# Designing a minibinder against HPr

The target is the bacterial phosphocarrier protein HPr.

Target sequence: MKHEQTFTIINRLGLHARAAAKFVTTASQFNADIHVSRDSRQVNGKSIMGVMMLAAAKGTEIEVTAEGDDAESALQAIGELIANFFGEGQ

Starting binder sequence: GYRMTTKILEKIGGELVLIFEHSKEVDVKNLKEAIELAKPIEEELKEFAKENGLDPEETDVDIHVFPSGLVMVYLDAPKFLIVVLIENVN

Modelled complex:
């Protein structure tokens, strides 16, 4: 089952190394294939180098695609992580 | 066995551009030893940041261990990123 959702990066530092690491750790908890896109660049959402290479700053929209039995749960977990500023308080 | 890969990337125009990469095999037997190898590398990166006058409020140096067992040490600064990856390649 394929699910796709657009998220806006809202934390102050954006998808920098620490935030990217949390994204990959969260995505890796799920069996679904996860890909992340910014401006038509698509990367493997379970790859730390891939996610860091997106360089998504605060205010940037990213598209997350999840395919697999737990795809919906993966998108929900990723959305909650982003909404919580990747645990950075801001 | 374990391999250590060091990458240096410049931040140019909202993009990460790889400017240096080096890999070598390391005498590490398991994840715990990989983490122990990462600790002095983190200290070297912190010293590098201090010696080069990087703003500590804009520079992040840390270790992250992923669910896969990949160990990452990084220095993330406004103009560049240094990443050291230690992973089992078998």
């Amino acid at each position: 089952m394929k699910h796709e959702q657009t998220f806006t990066i809202i934390n102050r530092l954006g998808l920098h190394a620490r935030a990217a690491a949390k994204f990959v750790t969260t995505a890796s908890q799920f069996n679904a294939d996860i890909h992340v896109s910014r401006d038509s660049r698509q990367v493997n959402g379970k790859s730390i180098m891939g996610v860091m290479m997106l360089a998504a700053a605060k205010g940037t929209e990213i598209e997350v695609t999840a395919e697999g039995d737990d795809a919906e749960s993966a998108l929900q977990a990723i959305g909650e992580l982003i909404a919580n500023f990747f645990g950075e308080g801001q | 066995g374990y391999r250590m890969t060091t990458k240096i990337l410049e931040k140019i125009g909202g993009e990460l551009v790889l400017i240096f990469e080096h890999s070598k095999e390391v005498d590490v037997k398991n994840l715990k030893e990989a983490i122990e190898l990462a600790k002095p590398i983190e200290e070297e990166l912190k010293e590098f940041a201090k010696e080069n006058g990087l703003d500590p409020e804009e520079t992040d140096v840390d270790i992250h261990v992923f669910p896969s067992g990949l160990v990452m040490v990084y220095l993330d600064a406004p103009k560049f990123l240094i990443v050291v990856l230690i992973e089992n390649v078998n």

Nothing here was tested at the bench; all structures and effects on binding are a model's predictions.

## Across the binder's strands

The first mutant changes the binder by D to E at position 60, H to Q at 64, P to H at 67 and Y to Q at 74. In the starting design, our initial template, D60 forms a salt bridge with target R18, and Y74 lies against target A17 and R18. H64 touches target A21 and hydrogen-bonds to T25, while P67 rests on target T25 and S28.

Given these replacements, the model expects greatly diminished binding. It finds no reliable placement for the binder, and no single replacement can be blamed. The template stays.

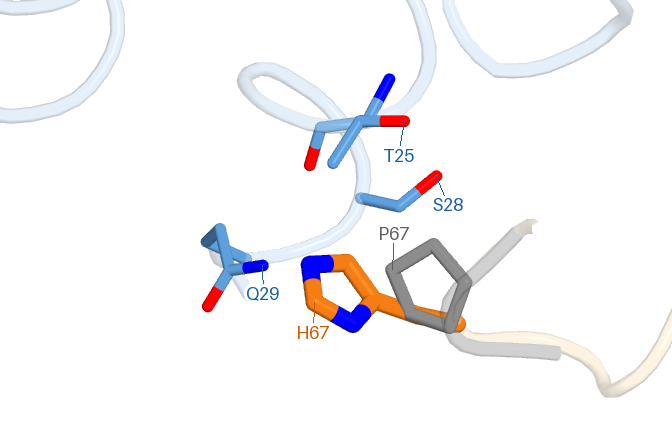
P to H at position 67 is overlaid on the template's pose, with the old side chain gray, the new one orange, and target T25, S28 and Q29 blue. The close-ups each come from a single predicted structure, whose polar contacts are dashed; the text counts only contacts that most of the models share.

Next come L to F at position 9, E to R at 42, D to H at 60 and Y to S at 74. Binder L9 sits against target M49 and M53, helical E42 has no steady partner, and D60 and Y74 both meet target R18. Predicted binding is far worse than the template's, and the arrangement of the complex becomes uncertain. Both mutants so far alter D60 and Y74, which suggests, without proving, that the surroundings of target R18 are sensitive.

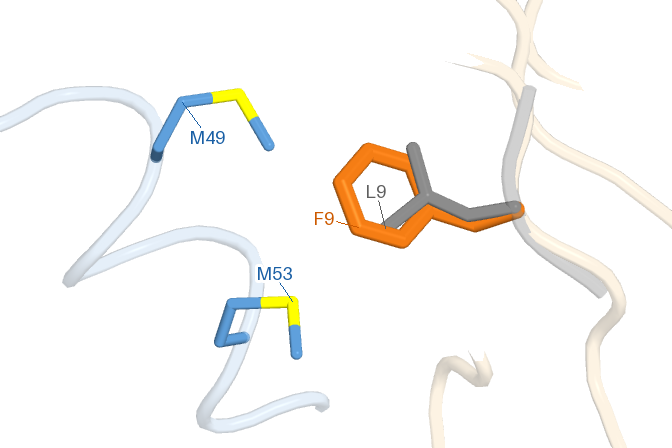
L to F at position 9 is overlaid on the template's pose beside target M49 and M53.

Another mutant combines E to Y at position 15, L to F at 16, F to I at 66 and P to S at 67. Binder E15 forms salt bridges with target R38 and R41, and L16 touches target M52 and M53. F66 covers target A21, V24 and I48, next to P67 on target T25 and S28.

This mutant should bind about as well as the template, which is retained. Y15 and S67 have no steady partners, I66 misses target V24, and binder L9 and H64 lose target M49 and T25, respectively. Gains may offset these losses: F16 also reaches target A55, binder M72 meets target M52, and the backbone of binder G14 hydrogen-bonds to target R38.

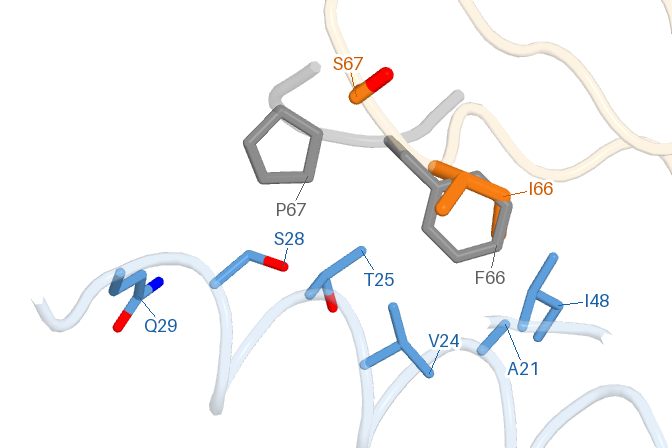
F to I at position 66 and P to S at 67 appear with target A21, V24, T25, S28 and I48.

Now take F to L at position 66 alone, replacing the third-strand ring that covers target A21, V24 and I48. In the prediction, this looks like a step backward. Leucine keeps A21 and I48 but misses V24, and binder H64 loses its hydrogen bond to target T25. Isoleucine shows the same losses, so the ring's reach probably matters, and the previous mutant's other replacements may have compensated.

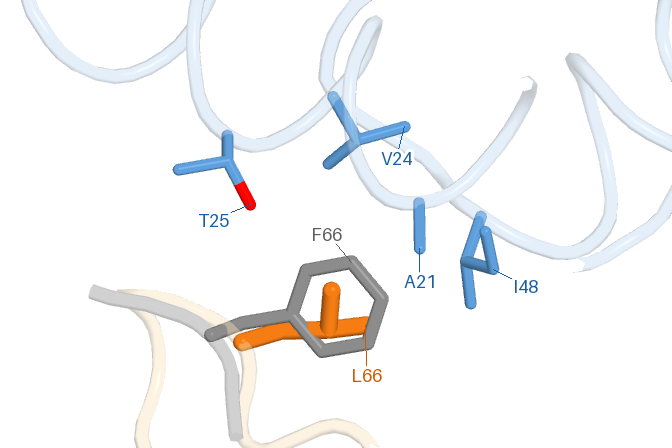
F to L at position 66 appears with target A21, V24, T25 and I48.

The next mutant carries E to W at position 15, D to V at 60, D to E at 76 and L to Y at 85. E15 pairs with target R38 and R41, and D60 with target R18. D76 touches target A17 and hydrogen-bonds to its backbone, while L85 touches target M49.

The combination is predicted to reduce affinity. W15 lies against target R38 and L54, while V60 only grazes target R18. E76 keeps the A17 contacts and adds target H16, Y85 still meets target M49, and binder G14 again bonds to target R38. The added contacts probably fail to repay the lost salt bridges.

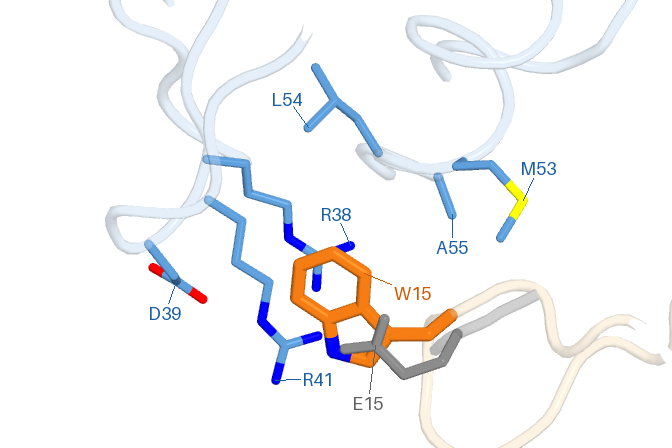
E to W at position 15 appears with target residues including R38, R41 and L54.

Consider L to W at position 9, L to G at 16, Y to V at 74 and L to V at 85. Between them, these leucines cover target M49, M52 and M53, while Y74 meets target A17 and R18. Relative to the template, computed affinity is sharply lowered, and no dependable complex emerges. Shrinking three side chains while enlarging another plausibly spoils the fit, and glycine may also weaken its strand.

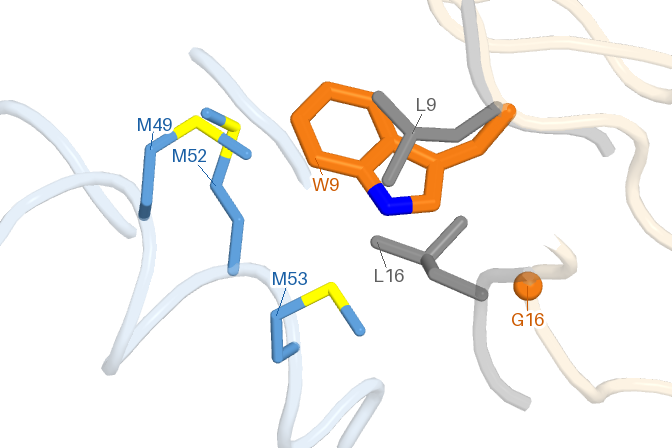
L to W at position 9 and L to G at 16 are overlaid on the template's pose near target M49, M52 and M53.

## Along the target helix from A17 to Q29

D to R at position 76 replaces the fourth-strand residue that hydrogen-bonds to the backbone of target A17. Given this replacement, the model expects much weaker binding and cannot settle on a placement. Backbone NH groups at the start of a helix generally welcome an acidic partner. Aspartate and glutamate can both serve there, whereas arginine cannot and may also be repelled by target R18.

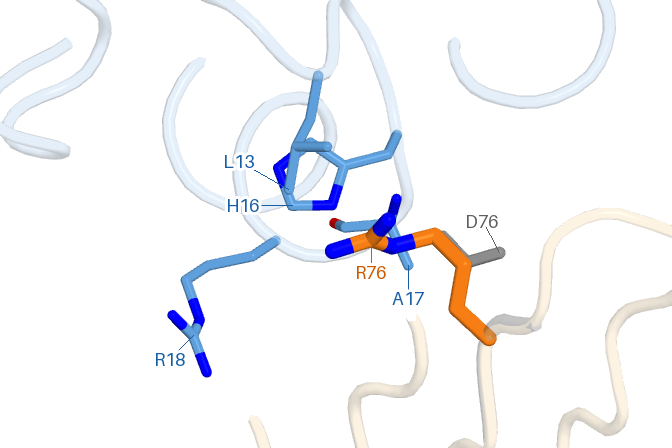
D to R at position 76 is overlaid on the template's pose near target L13, H16, A17 and R18.

P to Q at position 67 alters the binder loop resting on target T25 and S28. Modelled binding is far worse than the template's, with no trustworthy arrangement to inspect. Serine is tolerated here in one combination, so proline is perhaps not essential. The site may instead prefer a compact residue, which also fits the poor showing of the mutant containing H67.

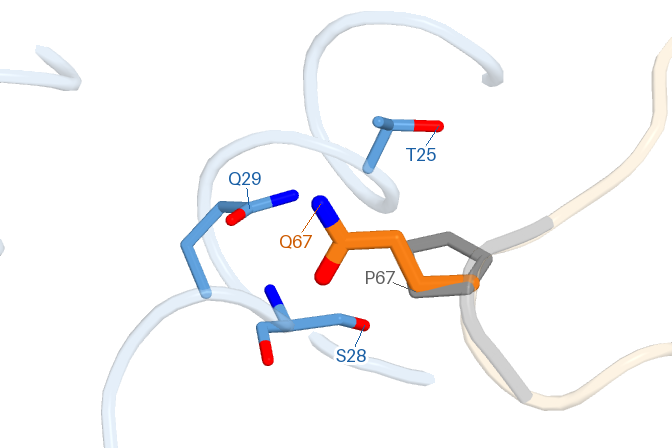
P to Q at position 67 is overlaid on the template's pose near target T25, S28 and Q29.

## The patch at target I48 and M49, and the surrounding scaffold

M to L at position 4 changes a first-strand residue with no steady target contact. This mutant should bind more avidly than the template, and it becomes the new template. L4 does not engage the target either, so contacts do not explain the gain.

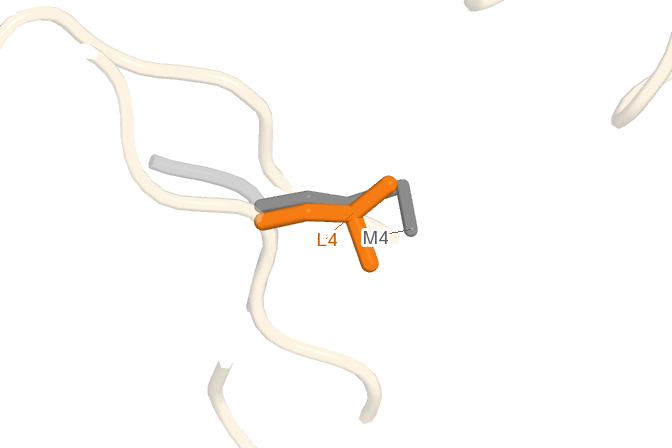
M to L at position 4 is shown with no target residue close enough to draw.

L to H at position 85 changes a fifth-strand residue lying against target M49. The prediction looks like a long step backward, and the binder's placement becomes unclear. Methionine probably needs a hydrophobic neighbor here. Tyrosine preserves this contact in an earlier mutant, so histidine's polarity is a likelier problem than its ring.

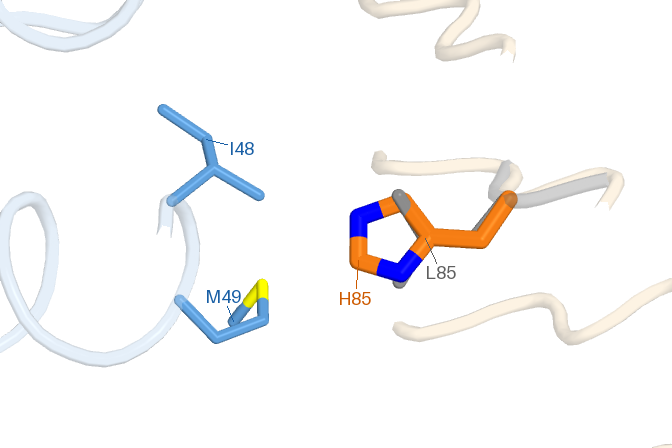
L to H at position 85 is overlaid on the template's pose beside target I48 and M49.

The next mutant joins K to R at position 24, in the second strand, with three helix replacements: E to D at 33, I to V at 41 and E to V at 42. None of the old residues steadily touches HPr. The set is predicted to enhance affinity, and all four enter the template. The new residues also lack steady target contacts, so any benefit is presumably indirect and cannot be assigned to one replacement.

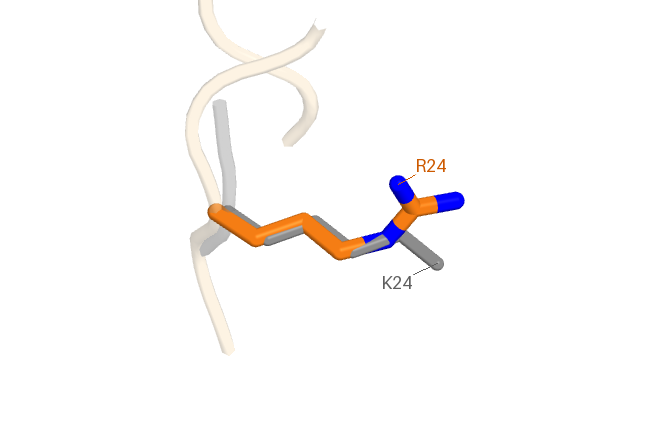
K to R at position 24 is shown with no target residue in drawing range.

Consider K to L at position 46, another binder helix site without a regular partner on HPr. Predicted affinity is neither appreciably raised nor lowered, so the template keeps lysine. Leucine gains no contact, which may be why losing the charge matters little.

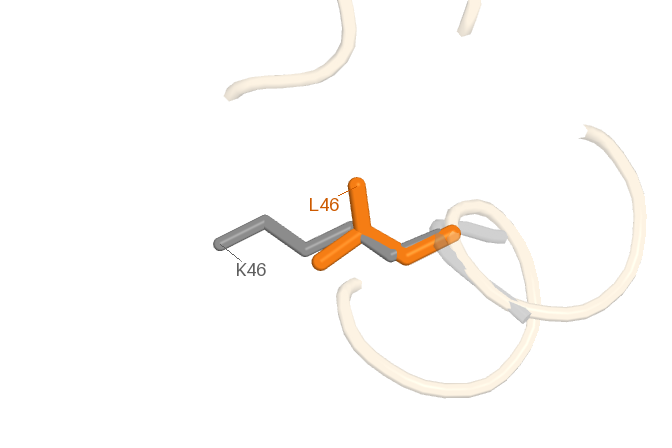
K to L at position 46 is shown without any nearby target residue.

L to W at position 70 enlarges a fourth-strand residue that only brushes target I48. Here the model expects greatly diminished binding. Tryptophan makes no lasting target contact. Losing so faint a touch hardly explains the drop, though the bulky ring might disturb neighboring binder residues.

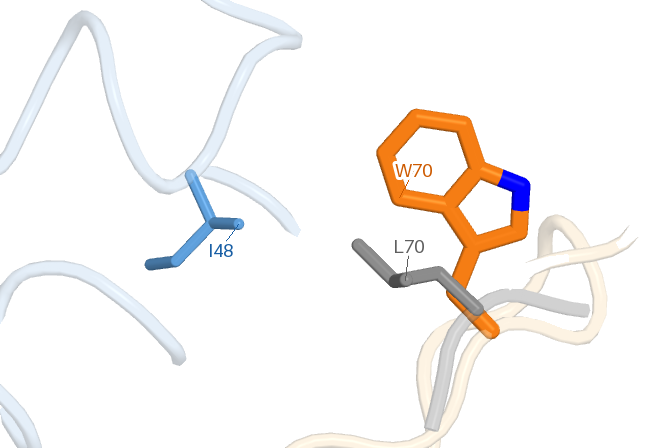
L to W at position 70 appears beside target I48.

H to K at position 22 changes a second-strand residue that has no stable contact with HPr. Predicted binding is better than the template's, and K22 is carried forward. Lysine finds no target partner either, leaving the reason open.

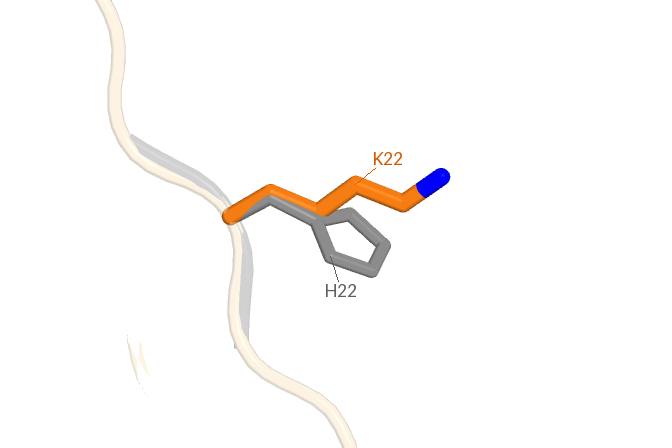
H to K at position 22 is shown with no target residue near enough to include.

## The faces meeting target A21 and M52

F to Y at position 66 adds a hydroxyl to the ring covering target A21, V24 and I48. This mutant should bind far less avidly than the template, and the model offers no convincing complex. The hydroxyl may crowd this nonpolar patch or be buried without a hydrogen-bond partner. Together with the leucine result, this suggests a site closely matched to phenylalanine.

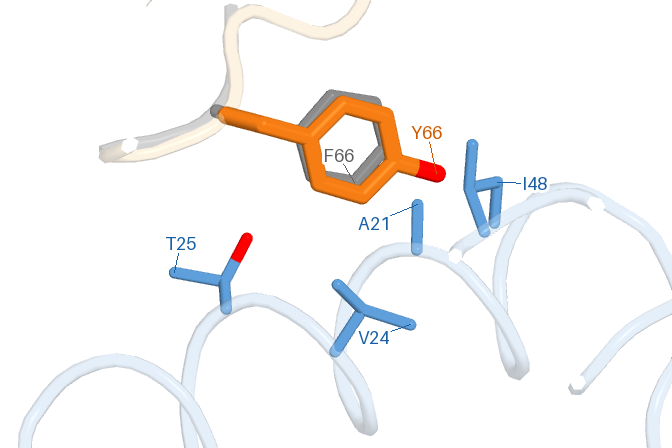
F to Y at position 66 is overlaid on the template's pose near target A21, V24, T25 and I48.

V to E at position 83 replaces a fifth-strand residue in glancing contact with target M49 and M52. Computationally, this looks like a major setback, with no well-defined binding position. Burying a charge beside methionines is probably costly, even where the original residue contributes little contact.

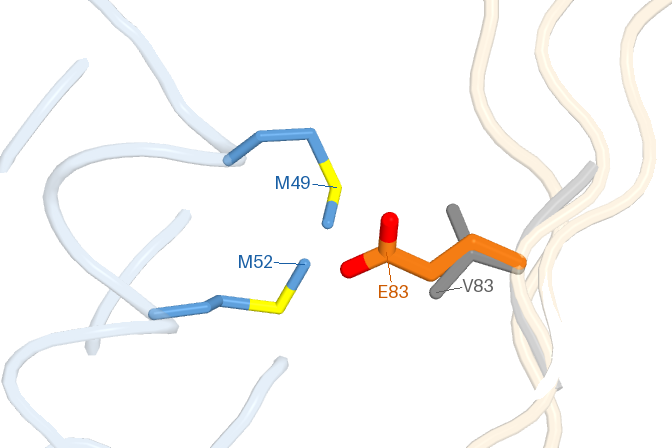
V to E at position 83 is overlaid on the template's pose beside target M49 and M52.

L to I at position 81 reshapes a residue on the same strand that leans on target M52. The replacement is predicted to be roughly affinity-neutral and is not kept. Isoleucine still meets M52, suggesting that either hydrophobic shape serves.

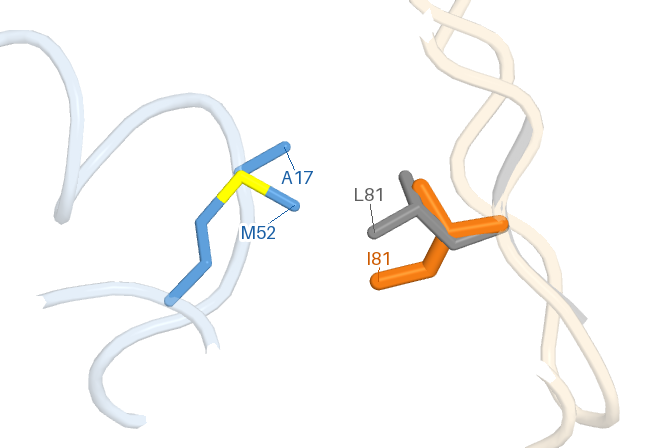
L to I at position 81 appears with target A17 and M52.

Consider H to T at position 64, where the third-strand histidine touches target A21 and hydrogen-bonds to target T25. Computed affinity is about level with the template's, so histidine stays. Threonine keeps the A21 contact but loses the hydrogen bond, which therefore seems dispensable.

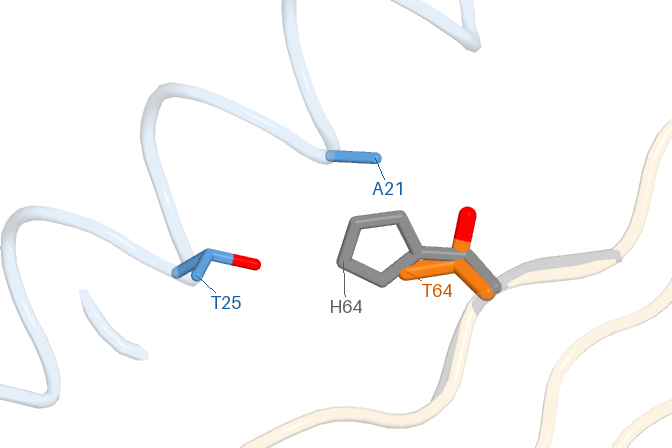
H to T at position 64 appears with target A21 and T25.

## The whole interface

The best design overall is: GYRLTTKILEKIGGELVLIFEKSREVDVKNLKDAIELAKPVVEELKEFAKENGLDPEETDVDIHVFPSGLVMVYLDAPKFLIVVLIENVN

It carries M to L at position 4, H to K at 22, K to R at 24, E to D at 33, I to V at 41 and E to V at 42. It is predicted to bind far better than the starting design, with a confidently modelled interface, although none of these residues steadily touches HPr. The original contacts persist, while target R18 gains packing and a salt bridge from binder D62 and a hydrogen bond from binder Y74. These additions cannot be traced to a particular replacement.

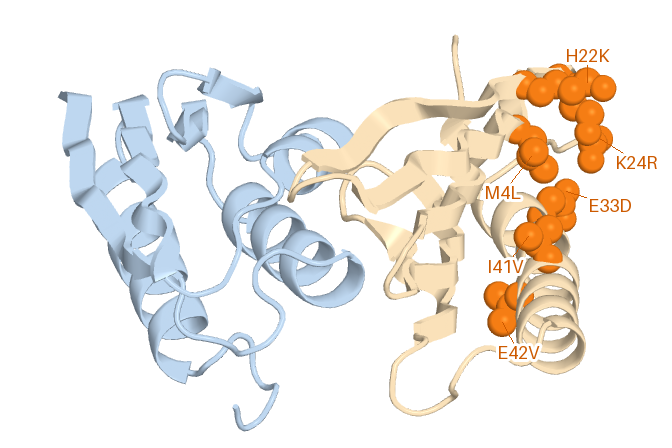
The final complex shows the target in pale blue and the binder in pale orange, with side chains that differ from the start as orange spheres.

The predictions favor a hydrophobic sheet face bordered by acidic residues. Phenylalanine suits binder position 66, against target A21, V24 and I48. Nonpolar side chains at binder positions 9, 16, 72, 81, 83 and 85 suit the patch formed by target I48, M49, M52 and M53. Binder D60, D62 and Y74 surround target R18, D76 meets the backbone of target A17, and a compact residue appears preferable at binder position 67. Binder E15 pairs with target R38 and R41, but it seems more negotiable, as does H64.

The predictions disfavor charge or added polarity against the hydrophobic patches, arginine at binder position 76, glutamine at 67 and tryptophan at 70. They favor preserving the chemistry of this contact face while exploring the scaffold around it.